# Antibody Fv variants against a Bacillaceae helix-turn-helix transcriptional regulator

Target regulator, possibly a single domain: MQEIEFQLRGKVIRLARLMKNCRPRDFAKMASVDADYLSKIEREVRSMSRLNEIRLLRALRELGVTDAQLAALQIIVEHDEGKFDE

Starting Fv: VH: QVQLQQSGPRLVRPSQTLSLTCAISGDSVNNEDVFWSWIRQSPSRGLEWLGRTLYYGEQYNDYAVSVKSRITVNPDTSRNQFTLQLNSVTPEDTALYYCARELFNLTVFFSTYLDYWGQGTLVTVSS VL: QSALTQPASVSGSPGQSITISCTGTSSNIGGTNSVNWYQQHPDKAPKVLLYEVSKRPSGVSSRFSGSKSGNTASLTISGLQAEDQADYHCSSLDRKGFIVFGGGTKLTVL

The site comprises a largely helical surface from R50 to Q74 and a loop around E5 to L8. Arginines R50, R55, R58 and R61 lie beside the hydrophobic L51, I54 and L57. Binder residues carry H: or L: for the heavy or light chain, target residues have no prefix, and numbering is sequential along each chain.

All structures and outcomes are computed, not measured, and real binding may differ. Each variant is built on and compared with the reference, the best design so far.

## 1. H:Y60A

H:Y60A is predicted to impair binding and is not kept. The CDR-H2 tyrosine rests against L51 and I54 and hydrogen-bonds to R58. Alanine presumably cannot replace these contacts, although the variant has no reliable pose to confirm this.

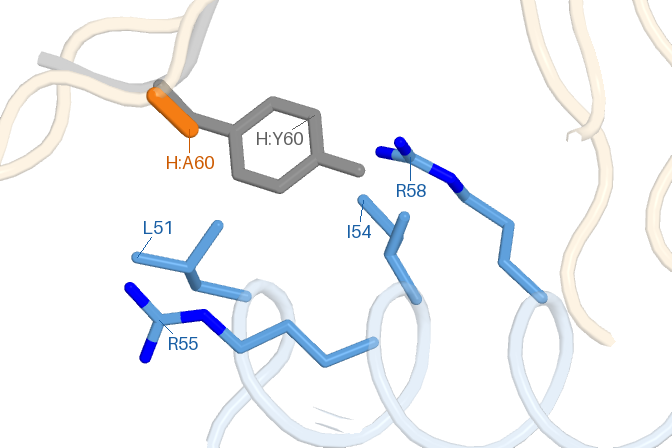
H:Y60A, with the old side chain gray, the new one orange, and target residues L51, I54, R55 and R58 blue. The close-ups each come from a single predicted structure, whose polar contacts are dashed; the description keeps to bonds found in a majority of the models.

## 2. H:F35W and L:G97A

The prediction for H:F35W with L:G97A is a large loss in affinity, so neither is kept. H:F35 only grazes I54, as L:G97 does R58 and R61. The variant cannot be placed confidently; crowding is possible, but neither mutation is isolated.

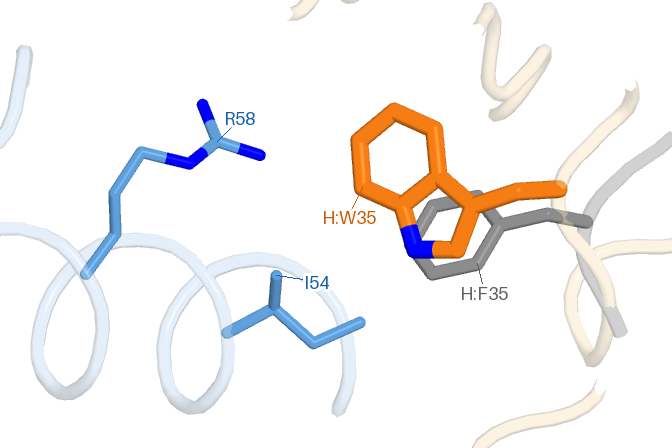
H:F35W beside target I54 and R58.

## 3. H:E58D and H:F104Y

With H:E58D and H:F104Y in place, predicted binding is about the same, and the reference stands. The shorter aspartate gives up contact with L51 and a salt bridge to R55, while tyrosine covers R50 and I54 as phenylalanine does. Elsewhere, H:Y56 gains contact with R50 and L:K96 loses its salt bridge to E62.

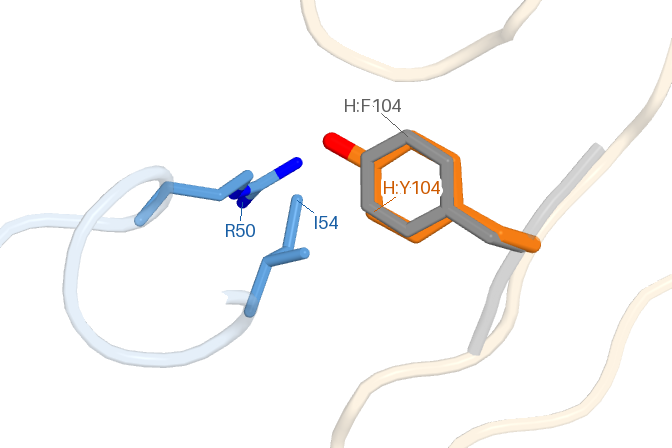
H:F104Y beside target R50 and I54.

## 4. L:G97S

L:G97S is likely a large improvement in modelled binding and enters the reference. Glycine lightly touches R58 and R61, and serine makes no steady contact, so direct contacts do not explain the gain. Serine may instead adjust CDR-L3: L:L93 trades a backbone hydrogen bond to R61 for packing, and L:R95 reaches G64. H:Y56 also meets R50, while H:Y60 and H:D62 lose polar contacts with R58.

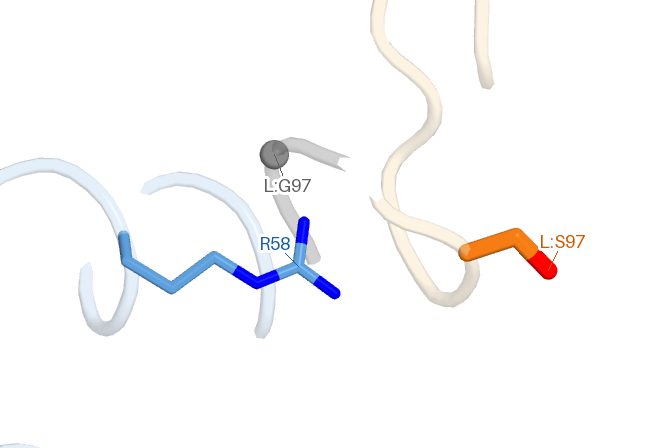
L:G97S near target R58, with the old binder laid onto the new pose.

## 5. H:F104W and L:L93Y

H:F104W with L:L93Y is expected to impair binding severely, and both are dropped. In the reference, H:F104 lies against R50 and I54, and L:L93 against R61. The larger rings may not fit, but no dependable pose emerges to show this.

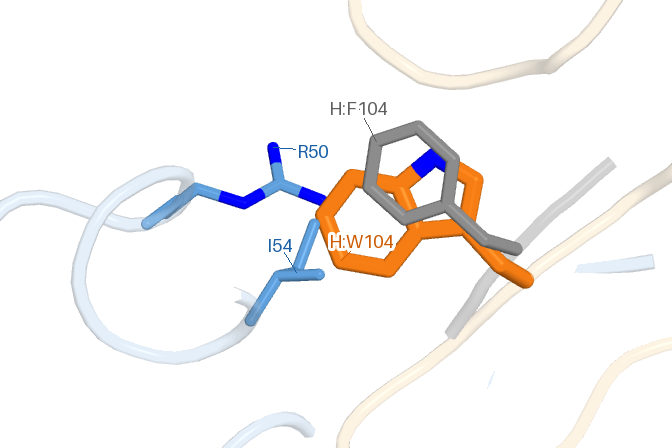
H:F104W beside target R50 and I54.

## 6. L:R95K

For L:R95K, the computed result is a large loss in affinity, so arginine stays. It contacts R61, E62 and G64 and hydrogen-bonds to the backbone of E62 and L63. Lysine leaves the pose uncertain despite retaining the charge, suggesting that the branched guanidinium group matters.

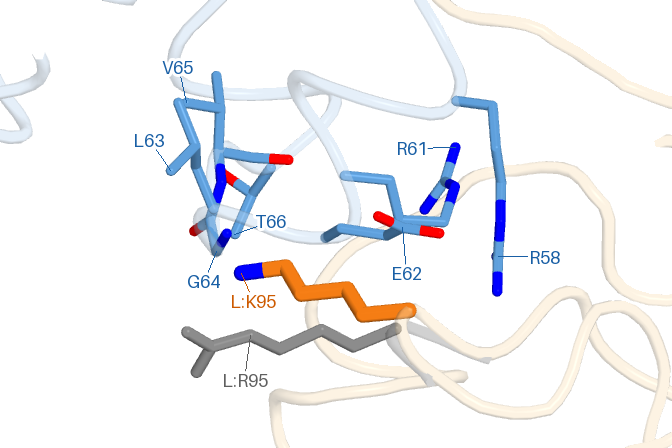
L:R95K laid onto the earlier design's pose, near target R58 and R61 through T66.

## 7. L:L93V

With L:L93V in place, predicted binding is far weaker than for the reference, which stands. Leucine leans on R61, whereas the valine variant has no well-defined pose. The shorter, beta-branched side chain may miss R61 or disturb CDR-L3.

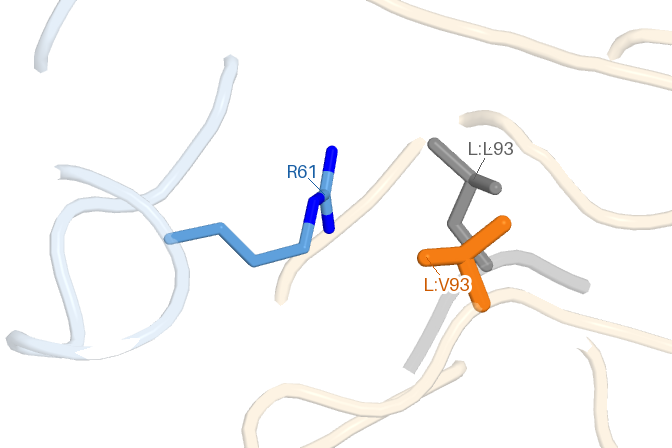
L:L93V beside target R61.

## 8. H:Y56F and L:T32I

H:Y56F with L:T32I is likely a major setback for modelled binding and is not retained. H:Y56 contacts R50 and L51, and L:T32 hydrogen-bonds to D67. Each mutation removes a hydroxyl, and losing the D67 bond is a plausible cause, but the new pose is unresolved and the effects are not separated.

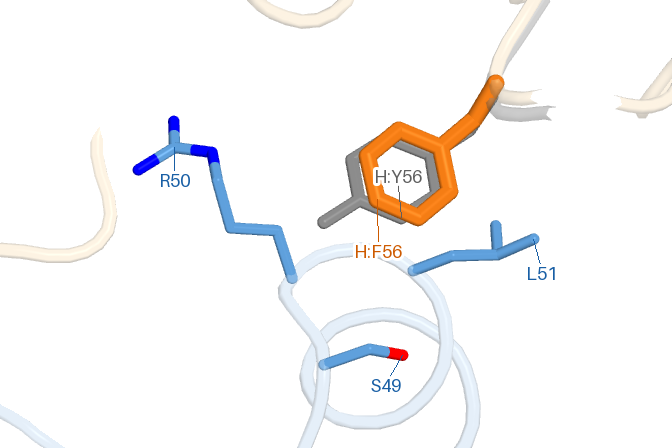
H:Y56F beside target S49, R50 and L51.

## 9. H:F104I and H:F110L

H:F104I with H:F110L is predicted to improve binding, and both join the reference. Isoleucine only brushes R50 and I54, where phenylalanine sits snugly, while leucine keeps L57 and exchanges I54 for R58. H:E32 gains packing and a backbone hydrogen bond with R50 as H:Y56 leaves R50 and L51. Smaller aliphatic residues may seat CDR-H3 better against the helix, though the credit belongs to the pair.

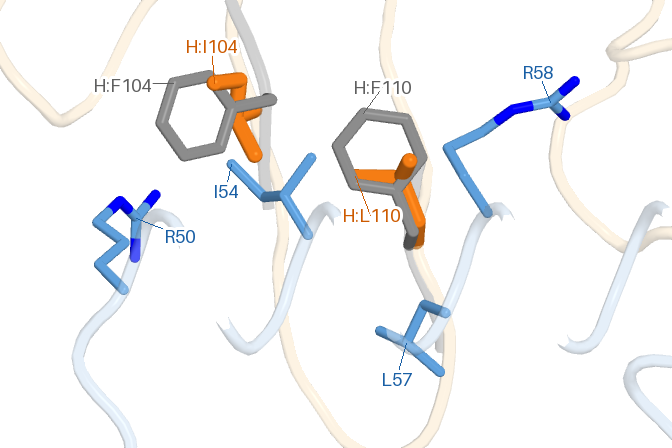
H:F104I and H:F110L beside target R50, I54, L57 and R58.

## 10. H:Y60W

The expected effect of H:Y60W is a large loss in affinity, so tyrosine stays. Tryptophan keeps L51 and R55 but shifts from I54 to R58. Although H:D62 and H:I104 gain contacts, H:F35 leaves I54, and L:D94 and L:R95 lose backbone hydrogen bonds to R58. Since alanine also fares worse, tyrosine's size appears well matched to this position.

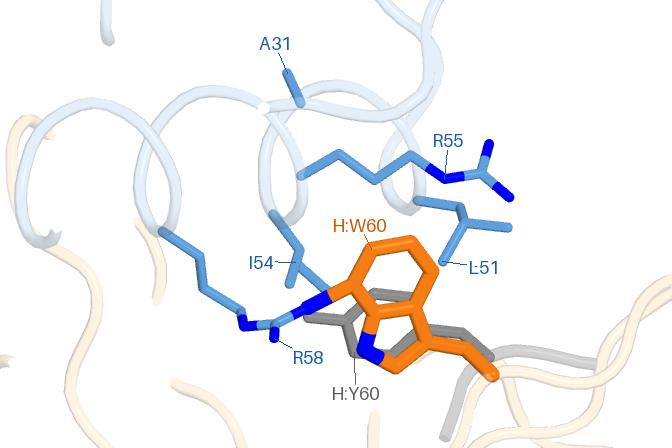
H:Y60W beside target L51, I54, R55 and R58.

## 11. H:L106S and H:F109K

With H:L106S and H:F109K in place, computed binding is far weaker, and neither is kept. Leucine's packing against R50, E53 and I54 gives way to a glancing serine contact with E5. Lysine still touches D67, but neighboring H:V108 loses L70 and Q74. Together, the polar replacements seem to loosen the hydrophobic tip of CDR-H3.

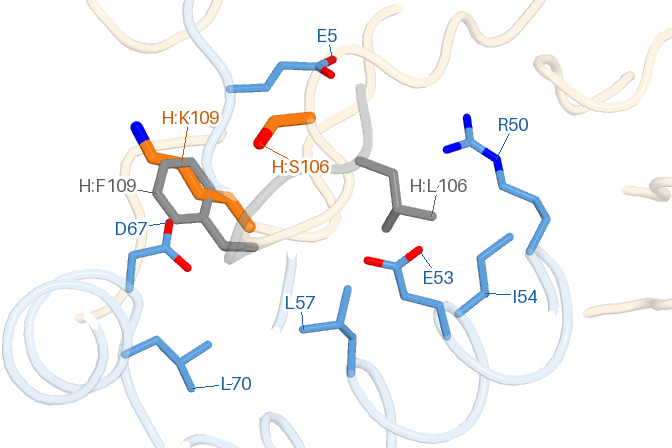
H:L106S and H:F109K among target E5, R50, E53, I54, L57, D67 and L70.

## 12. L:F98Y

L:F98Y is likely neutral for predicted binding and is not adopted. Either ring rests against R58, and the added hydroxyl makes no new target contact.

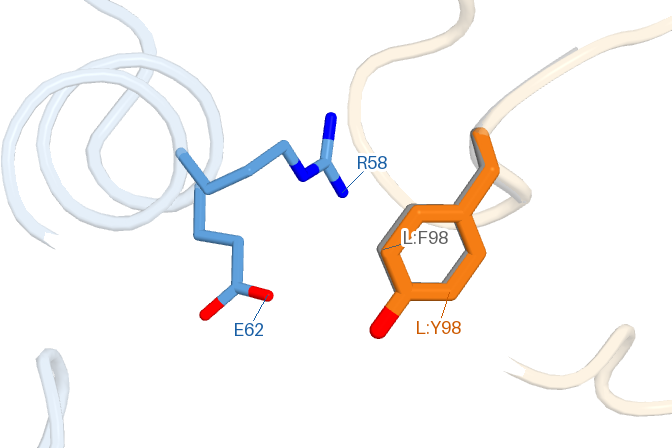
L:F98Y beside target R58 and E62.

## 13. H:I104M and L:G31E

H:I104M with L:G31E is predicted to impair binding greatly, leaving the reference unchanged. Methionine packs more closely against I54. Glutamate keeps the backbone bond with D67, touches T66 and replaces a backbone hydrogen bond to R61 with a salt bridge. Losses in CDR-L3 may outweigh these gains, as L:R95 releases E62 and L:D94 its bond to R58.

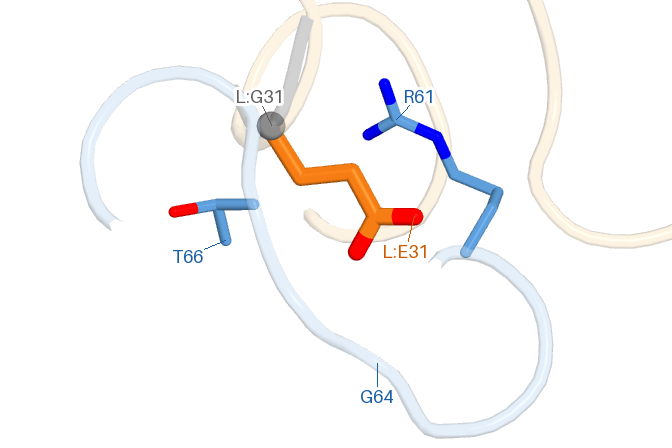
L:G31E beside target R61, G64 and T66.

## 14. H:F109I and L:G31W

The prediction for H:F109I with L:G31W is a steep loss in affinity, and both are dropped. H:F109 lies against D67, and the L:G31 backbone bonds to R61 and D67. Reshaping both may disrupt the fit around D67, but without a trustworthy pose the cause stays open.

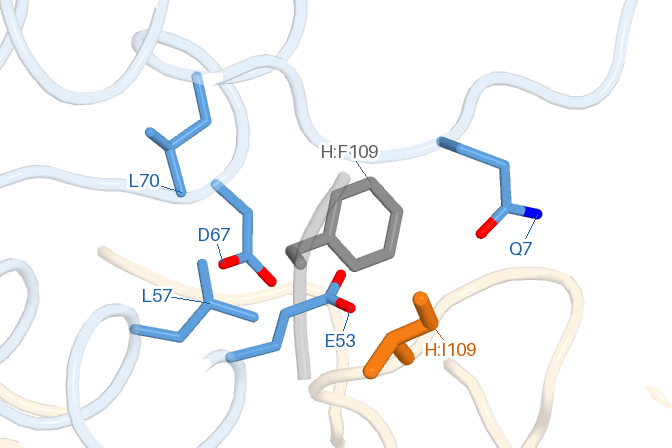
H:F109I laid onto the earlier design's pose, near target Q7, E53, L57, D67 and L70.

## 15. L:G31M

With L:G31M in place, modelled binding roughly matches the reference, so glycine stays. Methionine keeps the D67 backbone bond and trades the one to R61 for packing against R61, G64 and T66. R58 gains a hydrogen bond with H:Y60 but loses those with L:D94 and L:R95. The position apparently has room for a flexible, uncharged side chain.

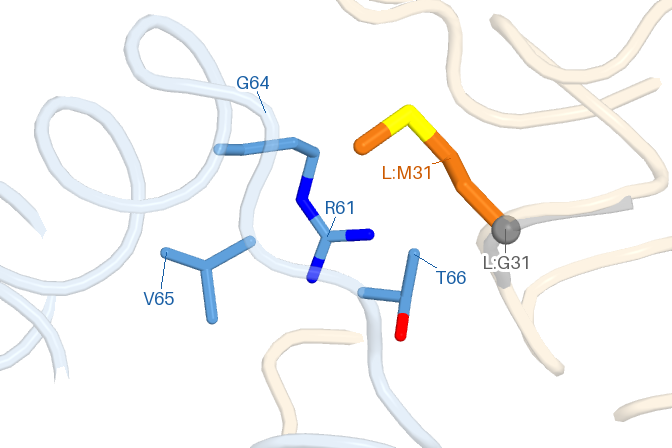
L:G31M beside target R61, G64, V65 and T66.

## 16. L:G31Y and L:T32D

L:G31Y with L:T32D is likely a large setback for predicted binding and is not kept. Tyrosine bonds to the backbone of R61 and V65, but the backbone bond with D67 disappears. Aspartate forms a salt bridge with R61, yet replaces threonine's hydrogen bond to D67 with a nearby like charge. This repulsion may contribute, as may lost packing by H:L106 and H:V108.

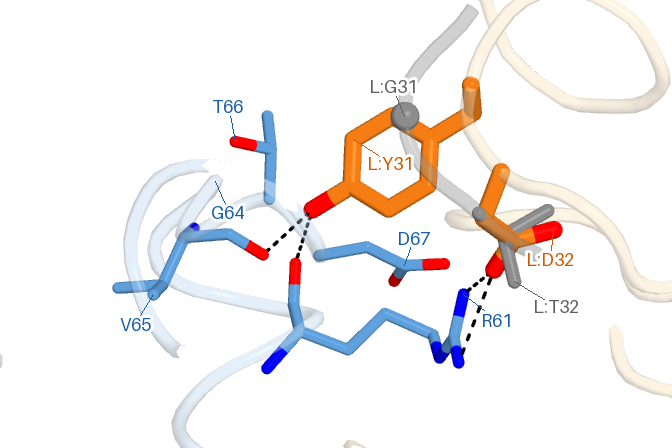
L:G31Y and L:T32D beside target R61 and G64 through D67.

## 17. H:Y56S and H:N105R

H:Y56S with H:N105R is expected to improve binding, and both are carried forward. Neither original residue contacts the target steadily in the reference, and nor does the new serine. Arginine forms a salt bridge with E5, a plausible source of the gain, although it is not tested alone. Packing of H:E32 against R50 and H:V108 against F6 is lost.

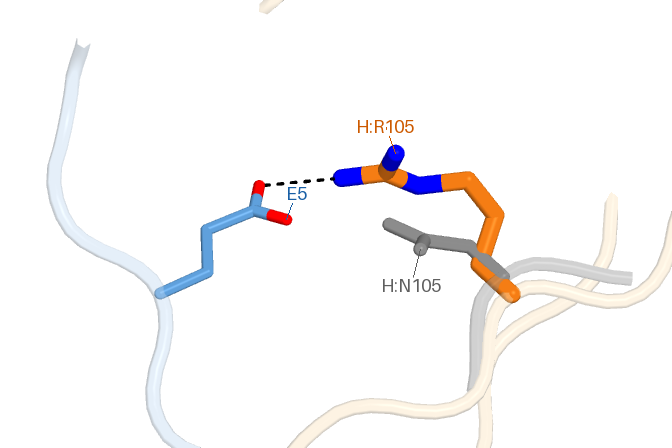
H:N105R beside target E5.

## Best design and target preferences

Variant 17 is the best overall, combining L:G97S, H:F104I, H:F110L, H:Y56S and H:N105R. Its predicted binding is far stronger than that of the start, and its interface is modelled confidently, with L:S97 now against R58.

Final Fv: VH: QVQLQQSGPRLVRPSQTLSLTCAISGDSVNNEDVFWSWIRQSPSRGLEWLGRTLYSGEQYNDYAVSVKSRITVNPDTSRNQFTLQLNSVTPEDTALYYCARELIRLTVFLSTYLDYWGQGTLVTVSS VL: QSALTQPASVSGSPGQSITISCTGTSSNIGGTNSVNWYQQHPDKAPKVLLYEVSKRPSGVSSRFSGSKSGNTASLTISGLQAEDQADYHCSSLDRKSFIVFGGGTKLTVL

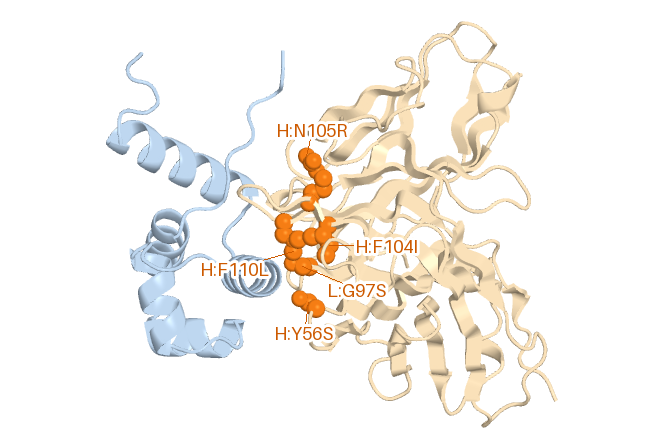
The final complex, with the target pale blue, the binder pale orange and side chains that differ from the start as orange spheres.

Along the helix from R50 to R58, the predictions favor tyrosine at H:60 and aliphatic residues at H:104, H:106 and H:110. Acidic H:D33, H:E58 and H:D62 pair with the target arginines, though not every salt bridge appears essential. At the target's loop, H:T107 and H:V108 supply backbone hydrogen bonds, and arginine at H:105, introduced with serine at H:56, complements E5.

From R58 to D67, the predictions favor leucine at L:93, arginine at L:95 and serine at L:97, with glycine or methionine at L:31 and threonine retained at L:32. They disfavor alanine or tryptophan at H:60 and even the conservative L:R95K and L:L93V. Paired mutations argue, less conclusively, against polar residues at H:106 and H:109, tryptophan at H:35 or H:104, aromatic or acidic residues at L:31, and negative charge beside D67.